A lysine on a loop of the target, a secreted protein, sits amid aromatic and acidic side chains from the starting antibody Fv. A helix flanks it on one side, and strands bearing acidic residues lie on the other.

Target sequence: MRMMLKATLDTEKGNEAIRSGRMTEIMKGALERLKPEAAYFGPEGGCRTCWLILDLQDSSQLPPTAEPFFTELNAKIEFTPVMNAEDLQKGISQLSSG

Starting antibody: VH: EVQLVQSGAEVKKPGSSVKVSCKASGYISITDWIHWVRQAPGQGLEWIGEILYYFGSAKYNQKFKDRATLTVDKSTSTAYMELSSLRSEDTAVYYCARPPEERLGEHLAVWGQGTLVTVSS VL: DIQMTQSPSSVSASVGDRVTITCKASQSIYEKLAWYQQKPGKSPKLLIYKGNTLASGVPSRFSDSGSGTDFTLTISSLQPEDFATYFCQQYYSHYLTFGGGTKVEIK

Here is the predicted structure of the unmutated complex.
């Protein structure tokens, strides 16, 4: 299932990660571990924010997916099911069959 | 459209090393991995490893961990696979391959044309 | 490592035959299976991924069924261009593994 992970970084932890050079290593580790389809970075609500598009099959994948963001960046995590254009078209076509 | 173009065939002596190149065309993002797979004559496919293109972080099949080195030169958009201490059983076609840009998973949608490496005296 | 066991290793068939190839994973891979076709001297070509999703340009005579550990590639009516070797591959684990291959030959 295509899932969007939104990580909102704690400002103080984000500042510390930037100053120490650890931010690059944290993001490299996340990309290696999670292998997202896409990754976006930018400010939202005045906080450093990261959006990762992931493929999750089972709820047991949630702790290993989220925990490093909690512990390394004190981040707030949101998971949202999402669709690309192909997923959306497939879903809409199923409405006409029901 | 991303294409993968590999270097030409090579003949090597036992004990030497080979470095195969794989030039990627098109856009390469921070999330892209390049995989390396080989196929000995008449045999199946064997995964060597993968590299996270942007950062140069590699993961290897345990079988190749001590002899294979994956690298990237971002200035030329080229990935490399180097295999050292060559033996005759390393004779194979070596492929680079990658997943699709906008699809989840590591199904290998794009393949290079292959590079034949022959190891003989 | 997730082992992929593919059978049969070869099959002799005629044009128009229905051909089935099986692939078994040593643990559940959900629907994270791909099928490849490879003709002599060519790179593997992706046929099917994510259960039964056909790659672009792949004819509808190719289909996949199954989930979890047991998967079956079916060619409903074999054509002359379908004589090739077929491989399954799991991509549930980041450590990719392939089945041993099935060579489909002219009888």
């Amino acid at each position: 299932m295509r899932m969007m992970l939104k990580a909102t970084l704690d400002t103080e932890k984000g500042n510390e990660a930037i100053r120490s050079g650890r931010m690059t290593e944290i993001m490299k580790g996340a990309l290696e571990r999670l292998k997202p389809e896409a990754a976006y970075f930018g400010p939202e609500g005045g906080c450093r924010t990261c959006w990762l598009i992931l493929d999750l099959q089972d709820s047991s994948q949630l702790p290993p997916t989220a925990e490093p963001f909690f512990t390394e960046l004190n981040a707030k995590i949101e998971f949202t099911p999402v669709m690309n254009a192909e997923d959306l078209q497939k879903g809409i076509s199923q409405l006409s069959s029901g | 459209e991303v294409q993968l173009v590999q270097s030409g065939a090579e003949v090597k002596k036992p004990g030497s090393s080979v470095k195969v190149s794989c030039k990627a065309s098109g856009y390469i993002s921070i999330t892209d991995w390049i995989h390396w797979v080989r196929q000995a004559p008449g045999q199946g496919l064997e995964w060597i490893g993968e590299i996270l293109y942007y950062f140069g972080s590699a993961k290897y099949n345990q079988k190749f961990k001590d002899r294979a080195t994956l690298t990237v030169d971002k200035s030329t958009s080229t990935a490399y696979m180097e295999l050292s201490s060559l033996r005759s059983e390393d004779t194979a076609v070596y492929y680079c391959a990658r997943p699709p840009e906008e699809r989840l998973g590591e199904h290998l949608a794009v393949w290079g044309q292959g590079t034949l490496v022959t190891v003989s005296s | 490592d997730i082992q992929m066991t593919q059978s049969p290793s070869s099959v002799s068939a005629s044009v128009g035959d229905r051909v089935t190839i099986t692939c078994k994973a040593s643990q559940s891979i959900y629907e994270k299976l791909a099928w490849y076709q490879q003709k002599p001297g060519k790179s593997p070509k992706l046929l099917i991924y994510k259960g039964n999703t056909l790659a672009s340009g792949v004819p509808s005579r190719f289909s996949d069924s199954g989930s979890g550990t047991d998967f079956t590639l079916t060619i409903s009516s074999l054509q002359p261009e379908d004589f090739a070797t077929y491989f399954c591959q799991q991509y549930y684990s980041h450590y990719l593994t392939f089945g041993g291959g099935t060579k489909v030959e002219i009888k």

All structures and outcomes here are computed from models of the interface, not measured. Numbering runs sequentially along each chain; HC and LC mark the antibody's heavy and light chains, and unprefixed residues are the target's.

What follows from HC W33K/L104Y, where the tryptophan rests against E32 and K35 and the leucine against R2, E37, L54 and D55?

The calculation strongly disfavors this candidate, and no reliable pose emerges. A lysine beside K35 may be repelled, though the bulkier tyrosine could also contribute.

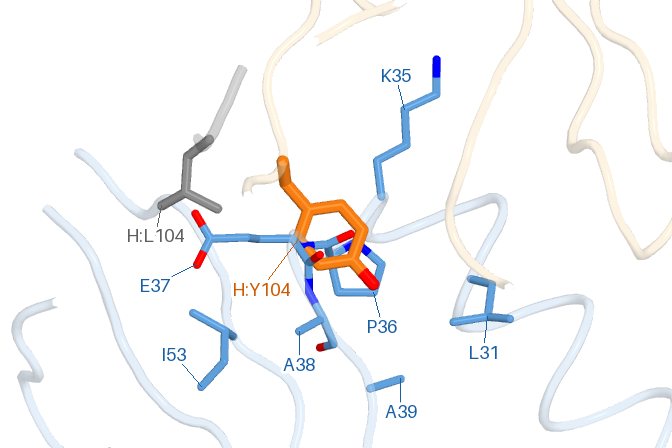
HC L104Y overlaid near E37 and I53, with the old side chain gray, the new one orange and target residues blue. Only one of the repeated predictions is pictured each time, with dashes for its possible hydrogen bonds; the text counts only contacts that most of the models share.

How does HC K59R/R103I with LC H94Y fare, when the old residues respectively hydrogen-bond to the E32 backbone, pair with E86 and touch K35?

It is predicted to impair binding. Its placement is uncertain, so contacts cannot explain why.

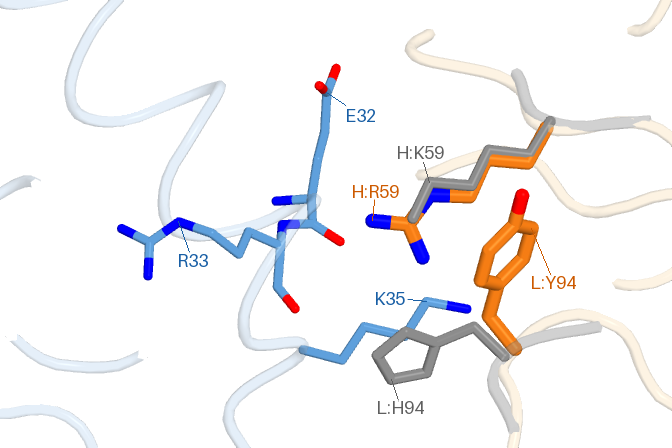
HC K59R and LC H94Y overlaid near E32, R33 and K35.

What about HC W33F/A109G, which shrinks the ring beside E32 and K35 and replaces an alanine with no steady contact?

This pair is predicted to improve binding and becomes the current lead. The phenylalanine keeps K35 but leaves E32, while HC K59 loses both its hydrogen bond and its proximity to K35. Relief of that repulsion may help, although HC L104 also loses a backbone bond and LC E31 nears the like-charged D55.

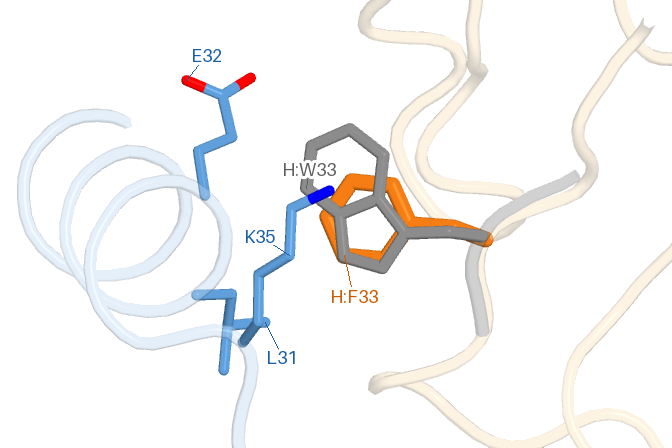
HC W33F beside L31, E32 and K35.

HC T31 lies against P36, A38 and A39 and, like HC R103, bonds to the E37 backbone; HC F33 touches K35, and LC K32 pairs with D55. What does HC T31N/F33Y/R103A with LC K32R do?

It is predicted to be very damaging. No dependable pose forms, perhaps because several contacts around E37 are disturbed together.

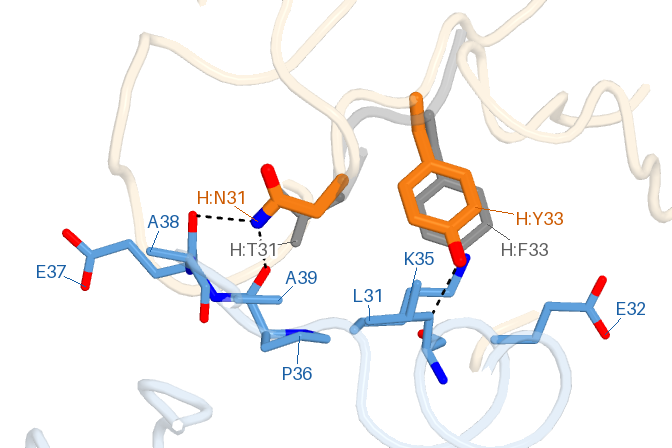
HC T31N/F33Y near K35, P36, E37 and A38.

What comes of HC S57I/R103L/L104D, replacing residues that respectively bond to E32, bond to E37 and lie against R2 and D55?

Binding is predicted to be severely impaired, and the pose is unresolved. Isoleucine lacks the serine's hydroxyl, and an aspartate near E37 and D55 would probably be repelled.

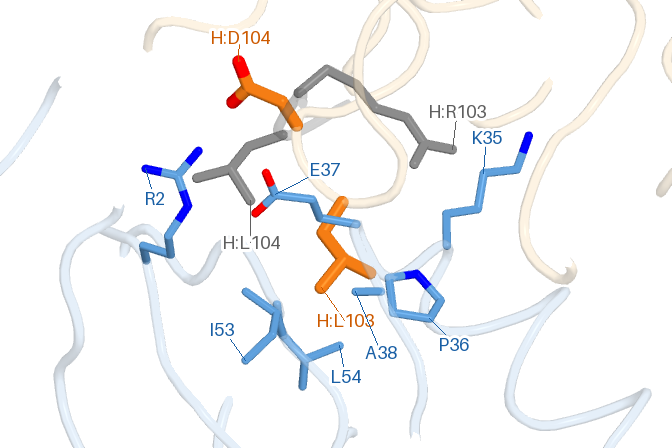
HC R103L/L104D overlaid near R2, E37 and L54.

How does HC P99R/E102G/R103S compare, given that the proline has no steady contact, the glutamate grazes E37 and N84, and the arginine bonds to E37?

The calculation favors it, making it the current lead. HC R99 hydrogen-bonds to the backbone of P36 and E37, the two small residues only brush E37, and HC L104 regains L54. Arginine's fit to backbone carbonyls is a plausible cause, as is removing an acid near E37.

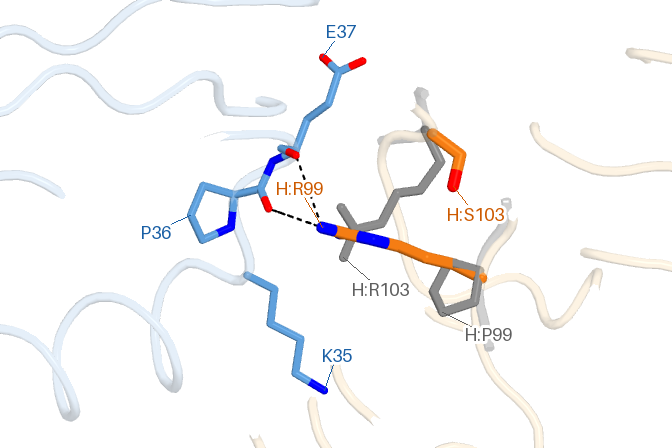
HC P99R/R103S beside K35, P36 and E37.

HC F55 covers T24, K28 and L31 on the helix, HC R99 holds the P36 and E37 backbone, HC L104 lies on the strands, and LC Y30 touches Q57. What happens with HC F55M/R99K/L104K and LC Y30H?

The combination is strongly disfavored by the calculation. HC M55 retains only K28, and HC K99 loses the backbone bonds. HC K104 pairs with D55 but sits near the positive R2, while LC H30 keeps Q57. The losses likely outweigh the new salt bridge.

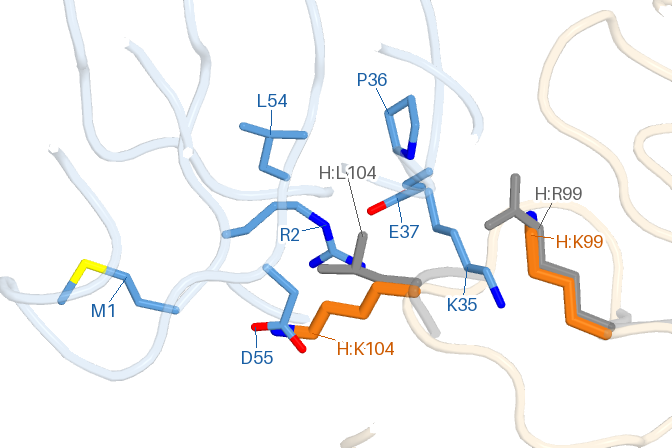
HC R99K/L104K near R2, P36, E37 and D55.

What of HC D32Q/E106Q/H107Y with LC K32Y, where only HC E106, against K35, and LC K32, paired with D55 and touching Q57, have steady contacts?

These edits are predicted to be advantageous and are carried forward. LC Y32 lies against D55 and Q57 and hydrogen-bonds to both, HC Q106 keeps K35, and the other two remain without steady contacts. HC R99 shifts a backbone bond from E37 to K35, and LC E31 no longer sits near D55. Tyrosine's ring and hydroxyl may suit this polar patch, though its contribution is not isolated.

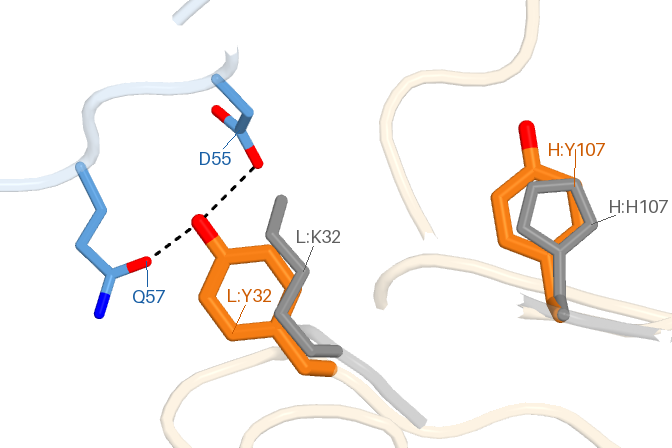
LC K32Y and HC H107Y with D55 and Q57.

HC L52 skims the helix, HC F55 covers it, and LC Y32 bonds to D55 and Q57. How does HC L52Q/F55D with LC Y32W perform?

It is predicted to be highly damaging, with no trustworthy pose. Aspartate is probably a poor partner for L31, and tryptophan lacks the tyrosine's hydroxyl.

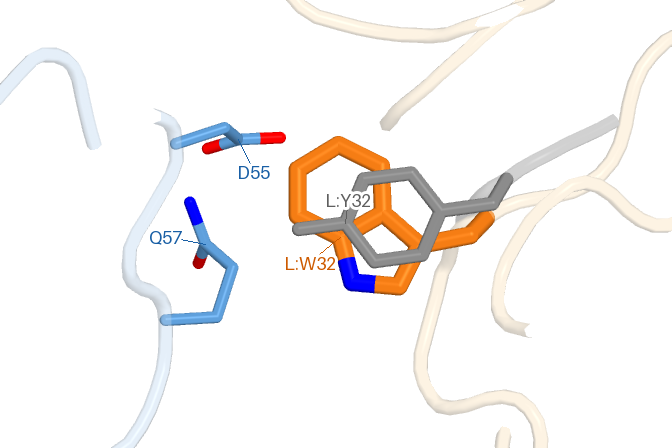
LC Y32W beside D55 and Q57.

What results from HC F33L/R99E with LC Y32G/H94S, replacing the tyrosine at D55 and Q57 and three residues that contact K35?

The calculation disfavors this heavily, and the antibody adopts a different pose. HC L33 touches R33, and HC E99 forms a salt bridge with it; LC G32 grazes E25, and LC S94 grazes K28 and E32. Losing so many partners plausibly releases the K35 loop.

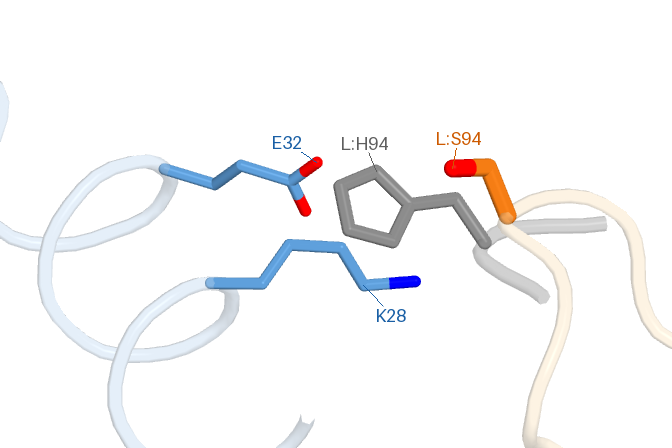
LC H94S near K28 and E32, with the earlier antibody overlaid.

HC E50 forms a salt bridge with K35, LC H94 touches R33 and K35, and HC L52 and HC G102 make glancing contacts. What does HC E50D/L52R/G102K with LC H94W bring?

It is predicted to impair binding greatly, and placement is uncertain. The shorter aspartate may not reach K35, and the added positive charges could meet K28 and R2.

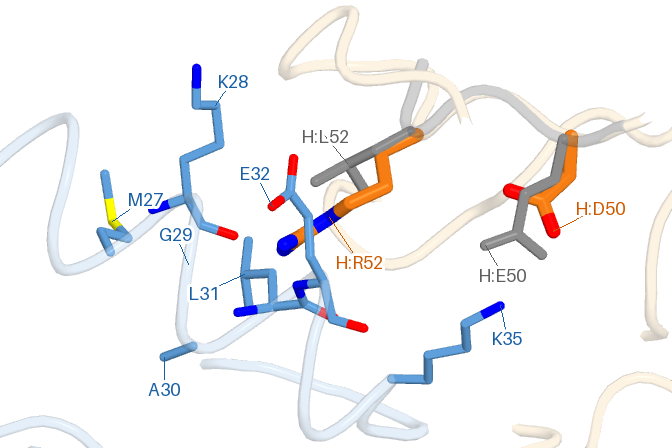
HC E50D/L52R overlaid near K28, L31, E32 and K35.

What about HC T31S/F55L/S57K/G102R, altering the threonine on P36, A38 and A39, the ring on the helix, the serine bonded to E32 and a glycine skimming E37?

This candidate is predicted to be very damaging. HC S31 keeps only P36, HC L55 keeps only K28, and HC K57 touches K28 and E32 without the hydrogen bond. New bonds, including one from HC R102 to Y40, apparently cannot offset the thinner packing.

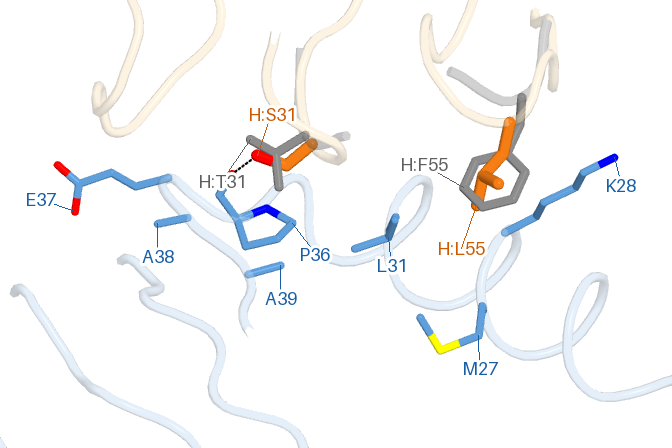
HC T31S/F55L near K28, L31, P36 and A38.

How does HC S103H with LC H94W fare, when the serine brushes E37 and the old histidine rests on R33 and K35?

The pair is disfavored by the calculation. HC H103 still only brushes E37, while LC W94 trades packing for a bond from its backbone to K35, and HC R99 loses its own bond there. The larger ring may unsettle this loop.

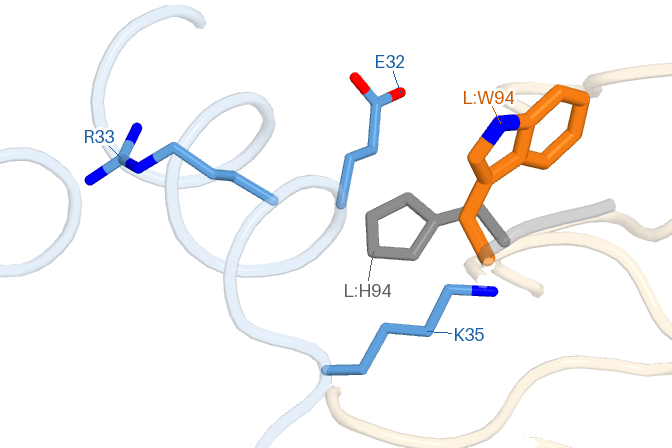
LC H94W beside E32, R33 and K35.

HC I30 touches L31, HC T31 bonds to the E37 backbone, HC L52 skims the helix, and HC L104 lies on the strands. What follows from HC I30W/T31D/L52D/L104V?

Severely impaired binding is predicted, without a reliable pose. The new aspartates could be repelled by E32 and E37.

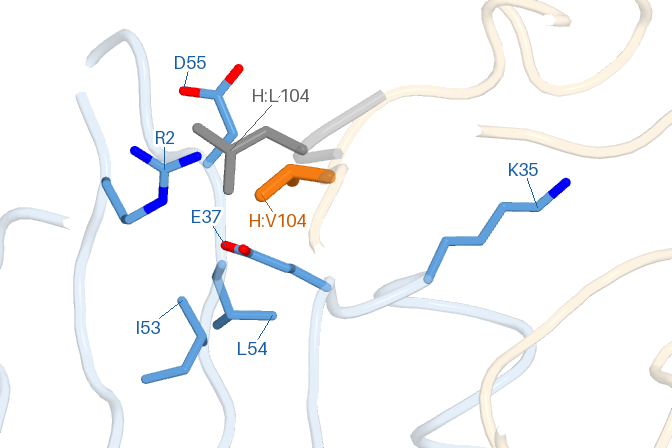
HC L104V overlaid near R2, E37, L54 and D55.

What does HC R99P/G102Q/S103R do, replacing the arginine bonded to the K35 and P36 backbone and two residues that graze E37?

It is predicted to be damaging. HC P99 makes no steady contact, HC Q102 lies against E37, and HC R103 pairs with E86. The backbone bonds seem to be worth more than that salt bridge.

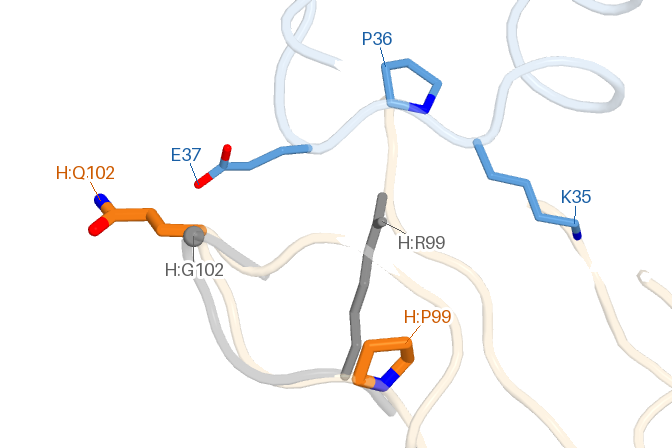
HC R99P/G102Q beside K35, P36 and E37.

How does HC F55S/S57W compare, where the phenylalanine covers T24, K28 and L31 and the serine touches K28 and bonds to E32?

The calculation strongly disfavors it and settles on no clear pose. A ring two positions along probably cannot replace the original helix packing.

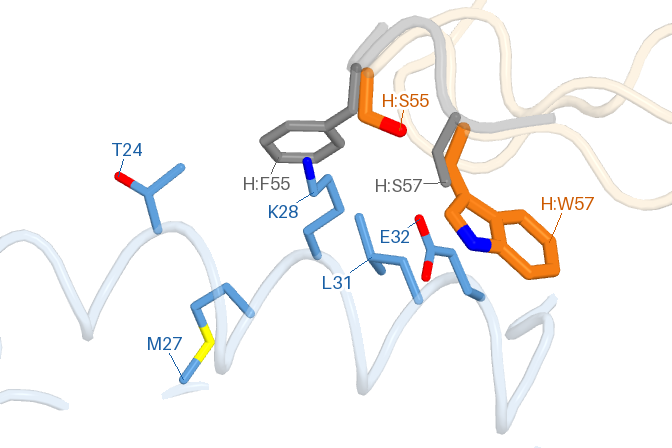
HC F55S/S57W near T24, K28, L31 and E32.

What happens with HC L104P and LC H94N, when the leucine touches R2, E37, L54 and D55 and the histidine touches R33 and K35?

The edits are predicted to be tolerated, with about the same result, so the current lead stays. Proline keeps only D55, asparagine keeps only K35, and HC T31 loses its bond to E37. The contacts do not explain why these losses cost so little.

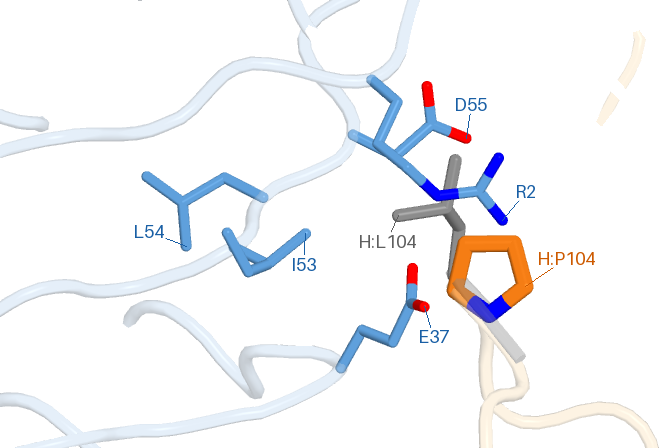
HC L104P near R2, E37, L54 and D55.

The best design overall carries HC D32Q/W33F/P99R/E102G/R103S/E106Q/H107Y/A109G and LC K32Y. The calculation favors it greatly over the start, with moderate confidence in its modelled interface.

Final antibody: VH: EVQLVQSGAEVKKPGSSVKVSCKASGYISITQFIHWVRQAPGQGLEWIGEILYYFGSAKYNQKFKDRATLTVDKSTSTAYMELSSLRSEDTAVYYCARRPEGSLGQYLGVWGQGTLVTVSS VL: DIQMTQSPSSVSASVGDRVTITCKASQSIYEYLAWYQQKPGKSPKLLIYKGNTLASGVPSRFSDSGSGTDFTLTISSLQPEDFATYFCQQYYSHYLTFGGGTKVEIK

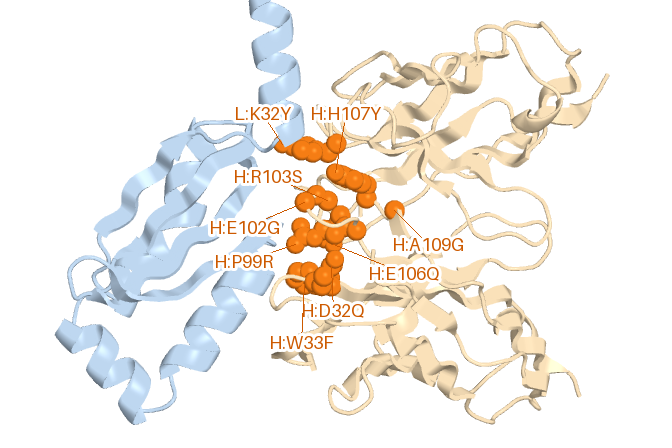
The final complex, with the target pale blue, the antibody pale orange and side chains that differ from the start as orange spheres.

The predictions favor a binder that surrounds K35, with an acid at HC E50, packing from HC F33, HC Q106 and LC H94, and an arginine at HC R99 reaching the loop backbone. Nearby, HC T31 supplies a small, branched polar side chain. On the helix they favor hydrophobic HC I30 and aromatic HC F55, with the hydroxyl of HC S57 for E32; at D55 and Q57 they favor the ring and hydroxyl of LC Y32. HC L104 covers the strands, though proline is tolerated there alongside LC H94N.

Because edits always come in groups, these preferences are inferences. The calculations suggest avoiding loss of the ring at HC F33 or HC F55, replacement of HC R99, tryptophan in place of LC H94, and new charges beside like charges on the target.